The target is an SH3 domain-containing protein: MNQYVVIKPHHSTYPDPITLKTGDKVIYGKEDTEYPNWIFCTSPSGKKGWVPKQILSQDKRPHFATVSEDYSAHELTVEAGETLTGLRQLNEWTFCRRDTGEEGWIPDSCIKKIT

The starting nanobody, numbered sequentially along its chain: QVQLVESGGALVQPGGSLRLSCAASGFISDIPLMRWYRQAPGKEREWVAGIYLSSGSTSYEDSVEGRFTISRDDARNTVYLQMNSLKPEDTAVYYCAASVFPLSEDIKTYWGQGTQVTVSS

The two are predicted to dock like this:
């Protein structure tokens, strides 16, 4: 696992982001041309959010997909200088854990690898 | 609430150079994508150049490639447009756009008020 330092603060105001379990069916929405490999999905509960294309298997019917692994769109709120453990990088975002145990996404532009 | 402030627009002669600046304020998170657009009188607004601030990757509209350079301040949400070999057809209001990508909402794009560039003898 890689260690990162926050070089630009990141703040999130979404207390109830889309959360998905393996096997969930979602409405498979748009992909933005400037942010490829993120799909705007609607969950069974009606929550909306961007989901990595890598964890979506499109169903035979168009506009639907099955989620292949657990996912939360939660983003960490962090300040510059904070150290994070990187768990998974997808599509210019990194899923991180802070020392309190909180986990969530951070844009790669906000962090730098410690070496 | 994000505010974008463009600066550097001026009257210049053909063949001249200008450097435009765009700074985002009121925003604490990084802005992953910043772009320049321009709008000439009687025409639709058109994309000119863009930069991904995480990677530094740049792109340009064909008519300005080789003459215009978009760049960034590594420490801040600020980008520049260096415009060289200016032509009368580059006359336009130049707009900065900043796009953010919150995972729980659709992409948001913020626009500045524009800065006038006039290329004329």

All structures and outcomes here come from comparing computed models, not from measurements.

## Position 30

Problem: What does reversing a charge in the binder's CDR1 with p.Asp30Arg do?

Solution: The candidate scores level with the starting design, which remains the reference. Asp30 forms a salt bridge with target Lys8 and a hydrogen bond to Ser109. Arginine instead pairs with target Glu75, rests against His10 and bonds to the His11 backbone, apparently an even trade.

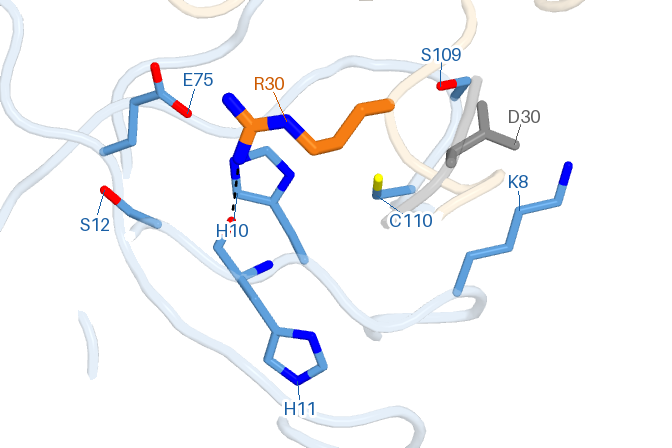
p.Asp30Arg near target Lys8, His10, His11 and Glu75, with the old side chain gray, the new one orange and target residues blue. Throughout, dashed lines are the polar contacts of just the one model drawn; the text goes by what most predictions agree on, which may be fewer bonds.

## Position 99

Problem: How does p.Ser99Arg in CDR3 fare?

Solution: It is a far better predicted binder and becomes the reference. Serine has no stable contact, whereas arginine forms salt bridges with target Asp32 and Glu34, and its backbone bonds to Tyr35. A long, positive side chain seems well matched to this acidic patch.

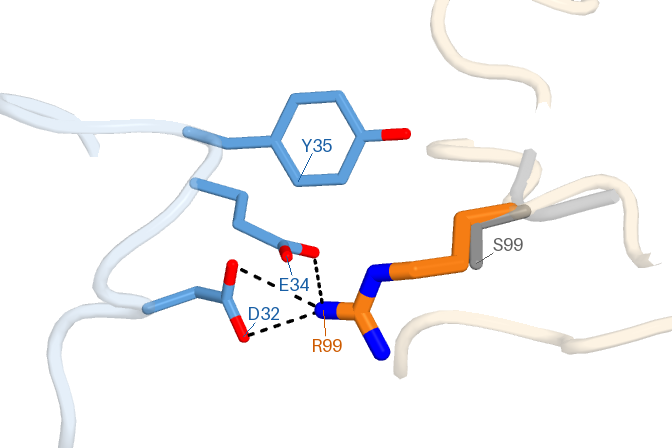
p.Ser99Arg beside target Asp32, Glu34 and Tyr35.

## Positions 102, 103 and 106

Problem: What follows from p.Pro102Leu/p.Leu103Glu/p.Asp106Tyr, all in CDR3?

Solution: This candidate scores far below the reference and cannot be placed reliably on the target. In the reference, Leu103 nestles among target Trp38, Trp93 and Trp105, while Asp106 pairs with target Lys30. A charge in that aromatic pocket is plausibly costly, though the three edits cannot be separated.

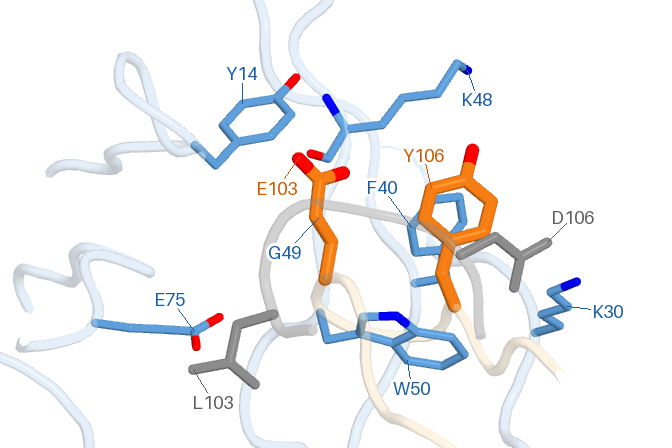
p.Leu103Glu/p.Asp106Tyr overlaid on the reference pose, with target Lys30, Trp50 and Glu75.

## Position 103

Problem: What happens with p.Leu103Ser on its own?

Solution: The edit is expected to reduce affinity sharply, and no dependable pose emerges. Leucine fills the tryptophan pocket while its backbone bonds to target Trp50 and Glu75. Serine is probably too small and polar to anchor the loop there.

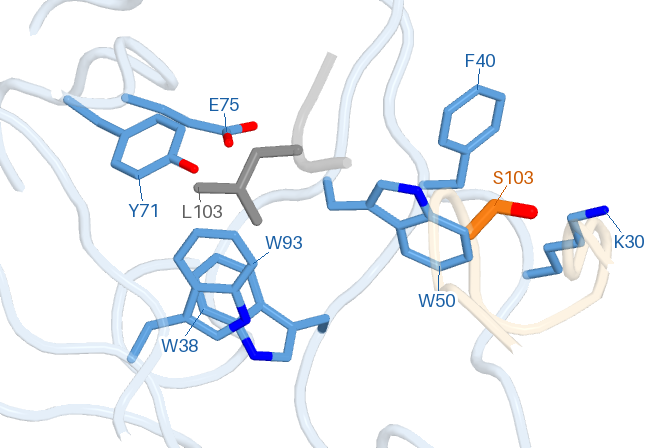
p.Leu103Ser superimposed on the reference pose, near target Trp38, Trp50 and Trp93.

## Position 106

Problem: Does p.Asp106Met in CDR3 change the prediction?

Solution: Yes, the candidate is a poorer predicted binder. The salt bridge to target Lys30 gives way to a nonpolar contact with Phe40, and binder Ser29 stops leaning on target His10. The new packing may not repay those losses.

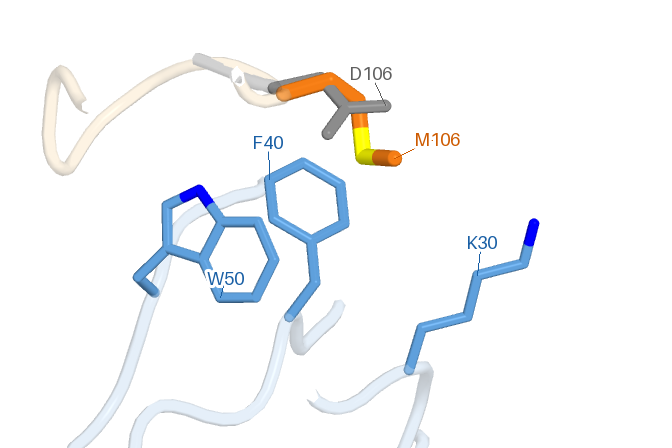
p.Asp106Met with target Lys30, Phe40 and Trp50.

## Position 104

Problem: Where does p.Ser104Leu, a larger side chain in CDR3, rank?

Solution: It scores far below the reference. Serine sits against target Tyr14, and leucine keeps that contact while also reaching Pro17 and Ala73. Binder Ser29 loses its packing with target His10, but the contacts do not explain so large a drop.

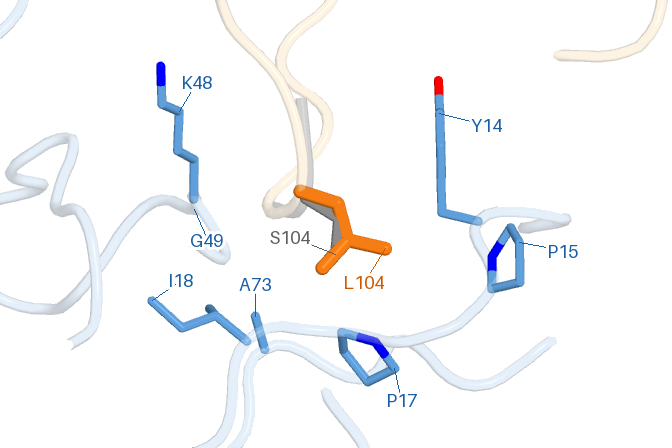
p.Ser104Leu near target Tyr14, Pro17 and Ala73.

## Threonine at 99

Problem: What is the effect of p.Arg99Thr?

Solution: It is expected to reduce affinity. Short, neutral threonine makes no lasting contact, so the salt bridges to target Asp32 and Glu34 disappear. Binder Phe101 also shifts from target Trp38 and Trp50 toward Glu34, suggesting that position 99 influences how its neighbours sit.

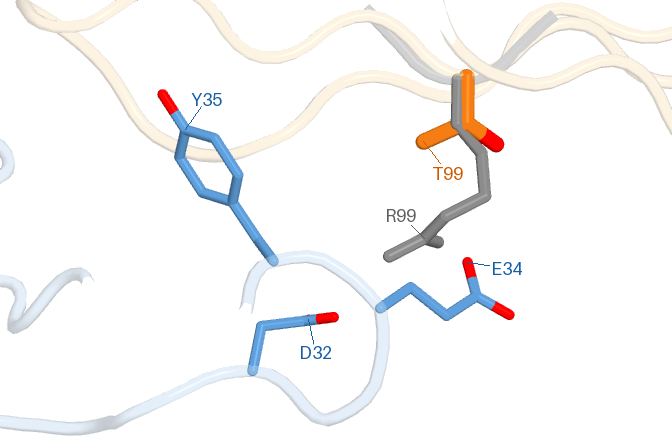
p.Arg99Thr alongside target Asp32, Glu34 and Tyr35.

## Position 32

Problem: How does p.Pro32Phe in CDR1 compare?

Solution: It scores far above the reference and takes its place, with Arg99 retained. Proline touches only target Tyr35, while phenylalanine covers both Glu34 and Tyr35. Among other shifts, binder Ser54 regains a hydrogen bond to target Glu92, and Arg99 loses its backbone bond to target Tyr35. The broad ring probably fits this target loop more fully.

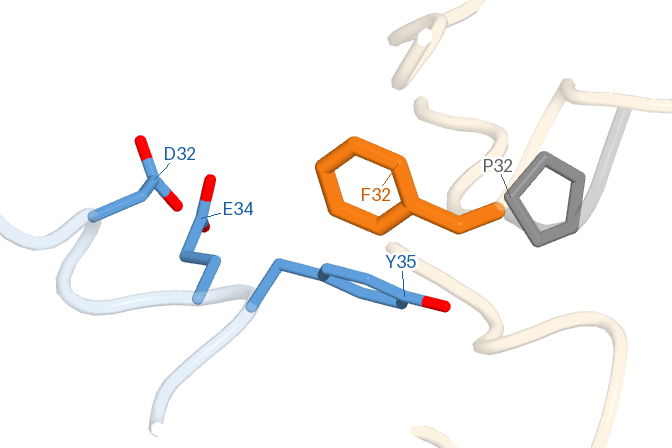
p.Pro32Phe next to target Asp32, Glu34 and Tyr35.

## Positions 102, 103 and 109

Problem: What does p.Pro102Ser/p.Leu103Pro/p.Thr109Glu do in CDR3?

Solution: The result is a much poorer predicted binder with an uncertain pose. Before the edits, Pro102 touches target Tyr14, Leu103 occupies the pocket and Thr109 has no regular partner. Proline lacks a backbone amide hydrogen and could disrupt the bonding at 103, although the other edits may contribute.

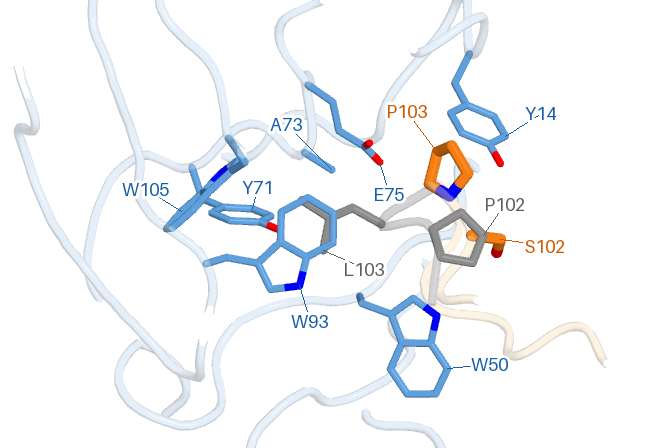
p.Pro102Ser/p.Leu103Pro overlaid on the reference pose, with target Tyr14, Trp50 and Glu75.

## Position 107

Problem: What comes of shortening a CDR3 side chain with p.Ile107Ala?

Solution: Predicted affinity is about unchanged, and the reference stays. Isoleucine lies against target Asp32 and Trp50, which alanine only grazes. That packing seems to contribute little.

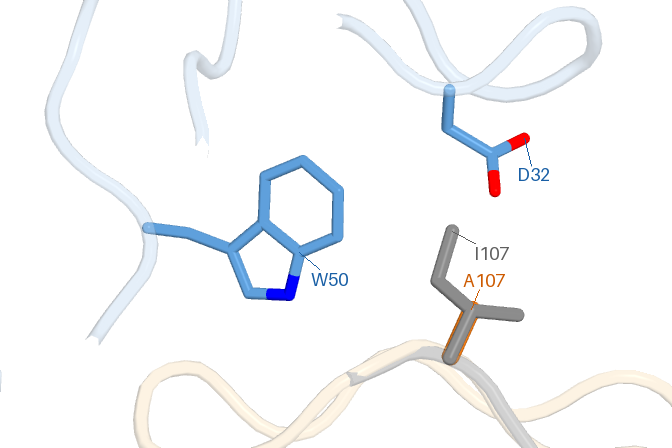
p.Ile107Ala beside target Asp32 and Trp50.

## Aspartate at 99

Problem: How does the charge reversal p.Arg99Asp play out?

Solution: The candidate scores far below the reference and has no trustworthy pose. Arginine's salt bridges to target Asp32 and Glu34 are unavailable to aspartate, which the two acids would probably repel.

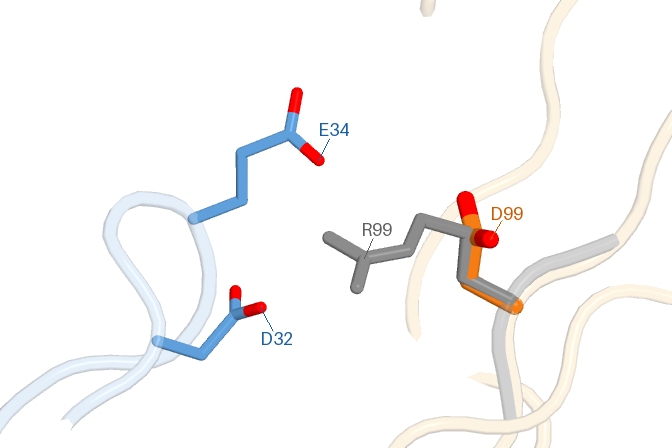
p.Arg99Asp superimposed on the reference pose, near target Asp32 and Glu34.

## Positions 30, 32 and 103

Problem: What about p.Asp30Val/p.Phe32Tyr/p.Leu103His, spanning CDR1 and CDR3?

Solution: Together they are expected to reduce affinity greatly. Yet Val30 still touches target Trp93, and Tyr32 still covers target Glu34 and Tyr35. His103 stays in the pocket and bonds to target Tyr71 and Ala73, but leucine's backbone bonds to Trp50 and Glu75 are gone. That loss, along with a polar ring among the tryptophans, may matter, though no edit is isolated.

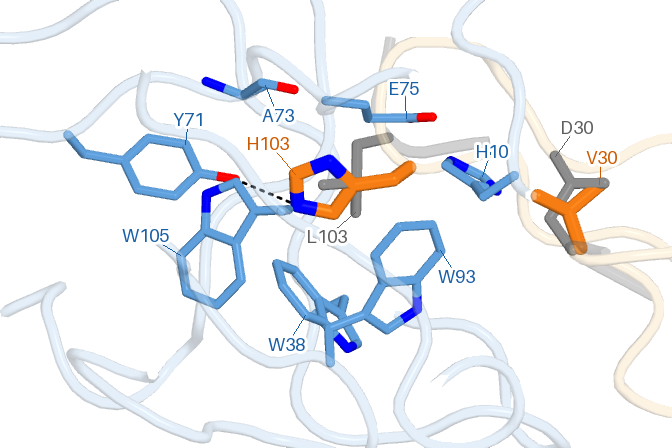
p.Asp30Val/p.Leu103His with target Tyr71, Ala73, Glu75 and Trp93.

## Position 102

Problem: What does p.Pro102Leu do by itself?

Solution: It scores about the same as the reference and is not kept. Proline's contact with target Tyr14 goes, and leucine merely brushes Trp50 and Glu75. This tolerance suggests that the earlier triple containing this edit suffered mainly from its changes at 103 or 106.

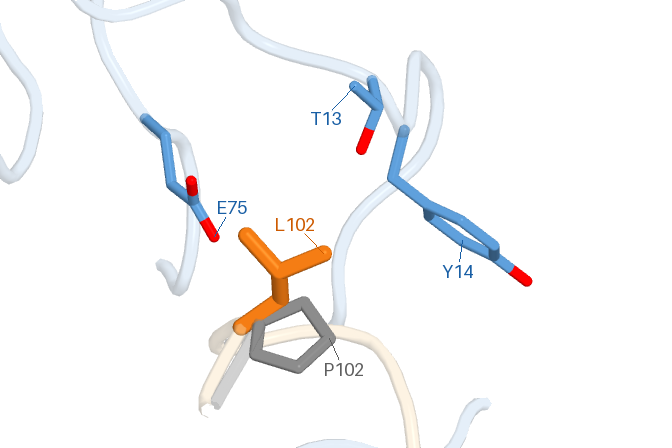
p.Pro102Leu near target Thr13, Tyr14 and Glu75.

## Positions 30, 52 and 106

Problem: How does p.Asp30Arg/p.Tyr52Phe/p.Asp106Asn, one edit in each CDR, fare?

Solution: It is a better predicted binder, and all three edits enter the reference. Asp30, by now close to the like charge of target Glu75, gives way to an arginine that pairs with it and bonds to His10 and the His11 backbone. Phe52 still touches target Glu34 but lacks tyrosine's hydrogen bond, and Asn106 gives up the salt bridge to target Lys30. Arginine's contacts may offset those losses, but it made no difference alone in the starting design, so the credit belongs to the set.

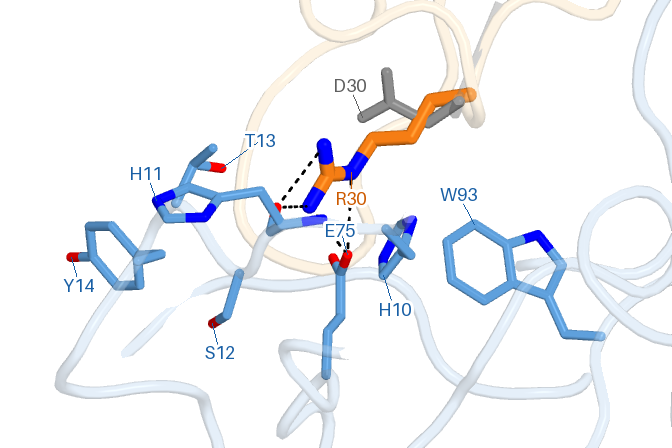
p.Asp30Arg among target His10, His11, Glu75 and Trp93.

## Positions 29, 99 and 103

Problem: Where does p.Ser29Phe/p.Arg99Tyr/p.Leu103Asn, in CDR1 and CDR3, land?

Solution: It scores far below the reference, with no reliable placement. The edits remove Ser29's hydroxyl beside target His10, Arg99's charge at the acidic patch and Leu103's nonpolar bulk in the pocket. Single edits suggest that the last two matter, but their shares here are unknown.

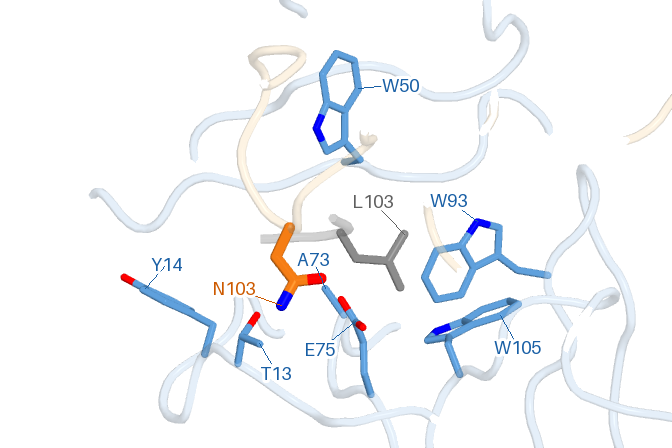
p.Leu103Asn overlaid on the reference pose, with target Trp50, Trp93 and Trp105.

## Positions 35, 54 and 101

Problem: What results from p.Arg35His/p.Ser54Arg/p.Phe101Trp, across all three CDRs?

Solution: This is a far poorer predicted binder, and its pose is unresolved. In the reference, binder Arg35 pairs with target Glu34, Ser54 bonds to target Glu92, and Phe101 sits among target Tyr35, Trp38, Trp50 and Trp93. Lost charge or crowding by the larger side chains could each be responsible.

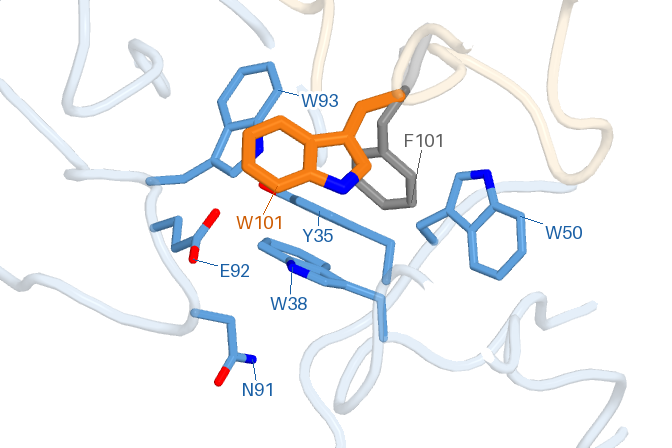
p.Phe101Trp superimposed on the reference pose, among target Tyr35, Trp38, Trp50 and Trp93.

## Tryptophan at 103

Problem: How does the aromatic substitution p.Leu103Trp compare?

Solution: It is expected to reduce affinity. Tryptophan leaves leucine's pocket to lie against target Tyr14 and Pro15 and bond to Thr13. Binder Arg30 also loses its hydrogen bonds to target His10 and His11. The double ring appears too large for the pocket.

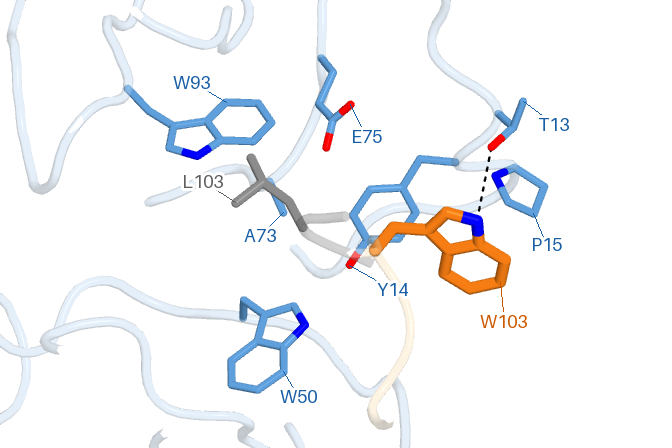
p.Leu103Trp with target Thr13, Tyr14, Pro15 and Trp93.

## Serine at 103

Problem: What does p.Leu103Ser do in the current reference?

Solution: Again it gives a much poorer predicted binder with no convincing pose. The edits adopted since its first test apparently cannot make up for leucine's contacts with target Trp38, Trp93 and Trp105.

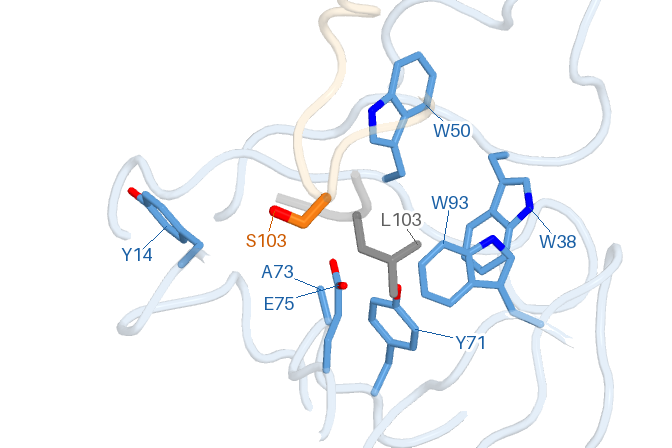
p.Leu103Ser overlaid on the reference pose, near target Trp38, Ala73 and Trp93.

## Methionine at 107

Problem: What changes with p.Ile107Met in CDR3?

Solution: The candidate scores on a par with the reference, so isoleucine stays. Methionine keeps the contacts with target Asp32 and Trp50 and adds Tyr35. As with alanine, the amount of packing here seems to matter little.

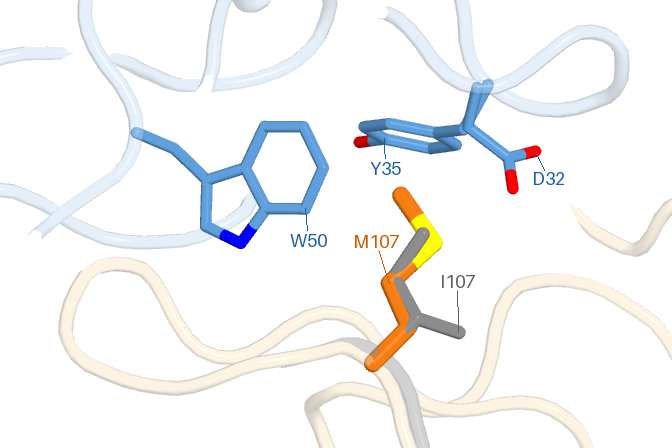
p.Ile107Met beside target Asp32, Tyr35 and Trp50.

## What the predictions favor

The best design overall carries p.Asp30Arg/p.Pro32Phe/p.Tyr52Phe/p.Ser99Arg/p.Asp106Asn and is a far better predicted binder than the start: QVQLVESGGALVQPGGSLRLSCAASGFISRIFLMRWYRQAPGKEREWVAGIFLSSGSTSYEDSVEGRFTISRDDARNTVYLQMNSLKPEDTAVYYCAARVFPLSENIKTYWGQGTQVTVSS

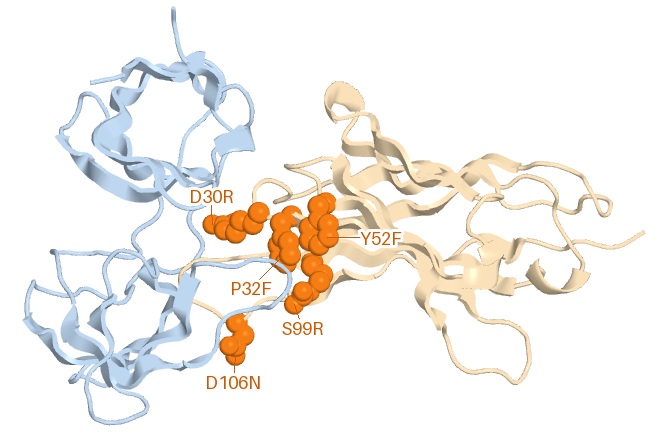
The final complex, with the target pale blue, the binder pale orange and side chains that differ from the start as orange spheres.

The predictions favor an interface built on three binder positions. At 103, a medium-sized nonpolar leucine fills the pocket lined by target Trp38, Trp93 and Trp105, with its backbone bonded to Trp50 and Glu75. At 99, a long, positive arginine reaches target Asp32 and Glu34. At 32, a phenylalanine ring covers target Glu34 and Tyr35.

Binder Arg30 facing target Glu75 is favored in combination with Phe52 and Asn106. Binder Phe101 sits in an aromatic cluster and looks worth keeping, although it is never edited alone. Positions 102 and 107 tolerate the single edits tried.

The models argue against small, polar or oversized side chains at 103, short or acidic ones at 99, leucine at 104 and methionine at 106. Extra contacts alone do not promise higher predicted affinity: size and charge need to suit the patch of target they face.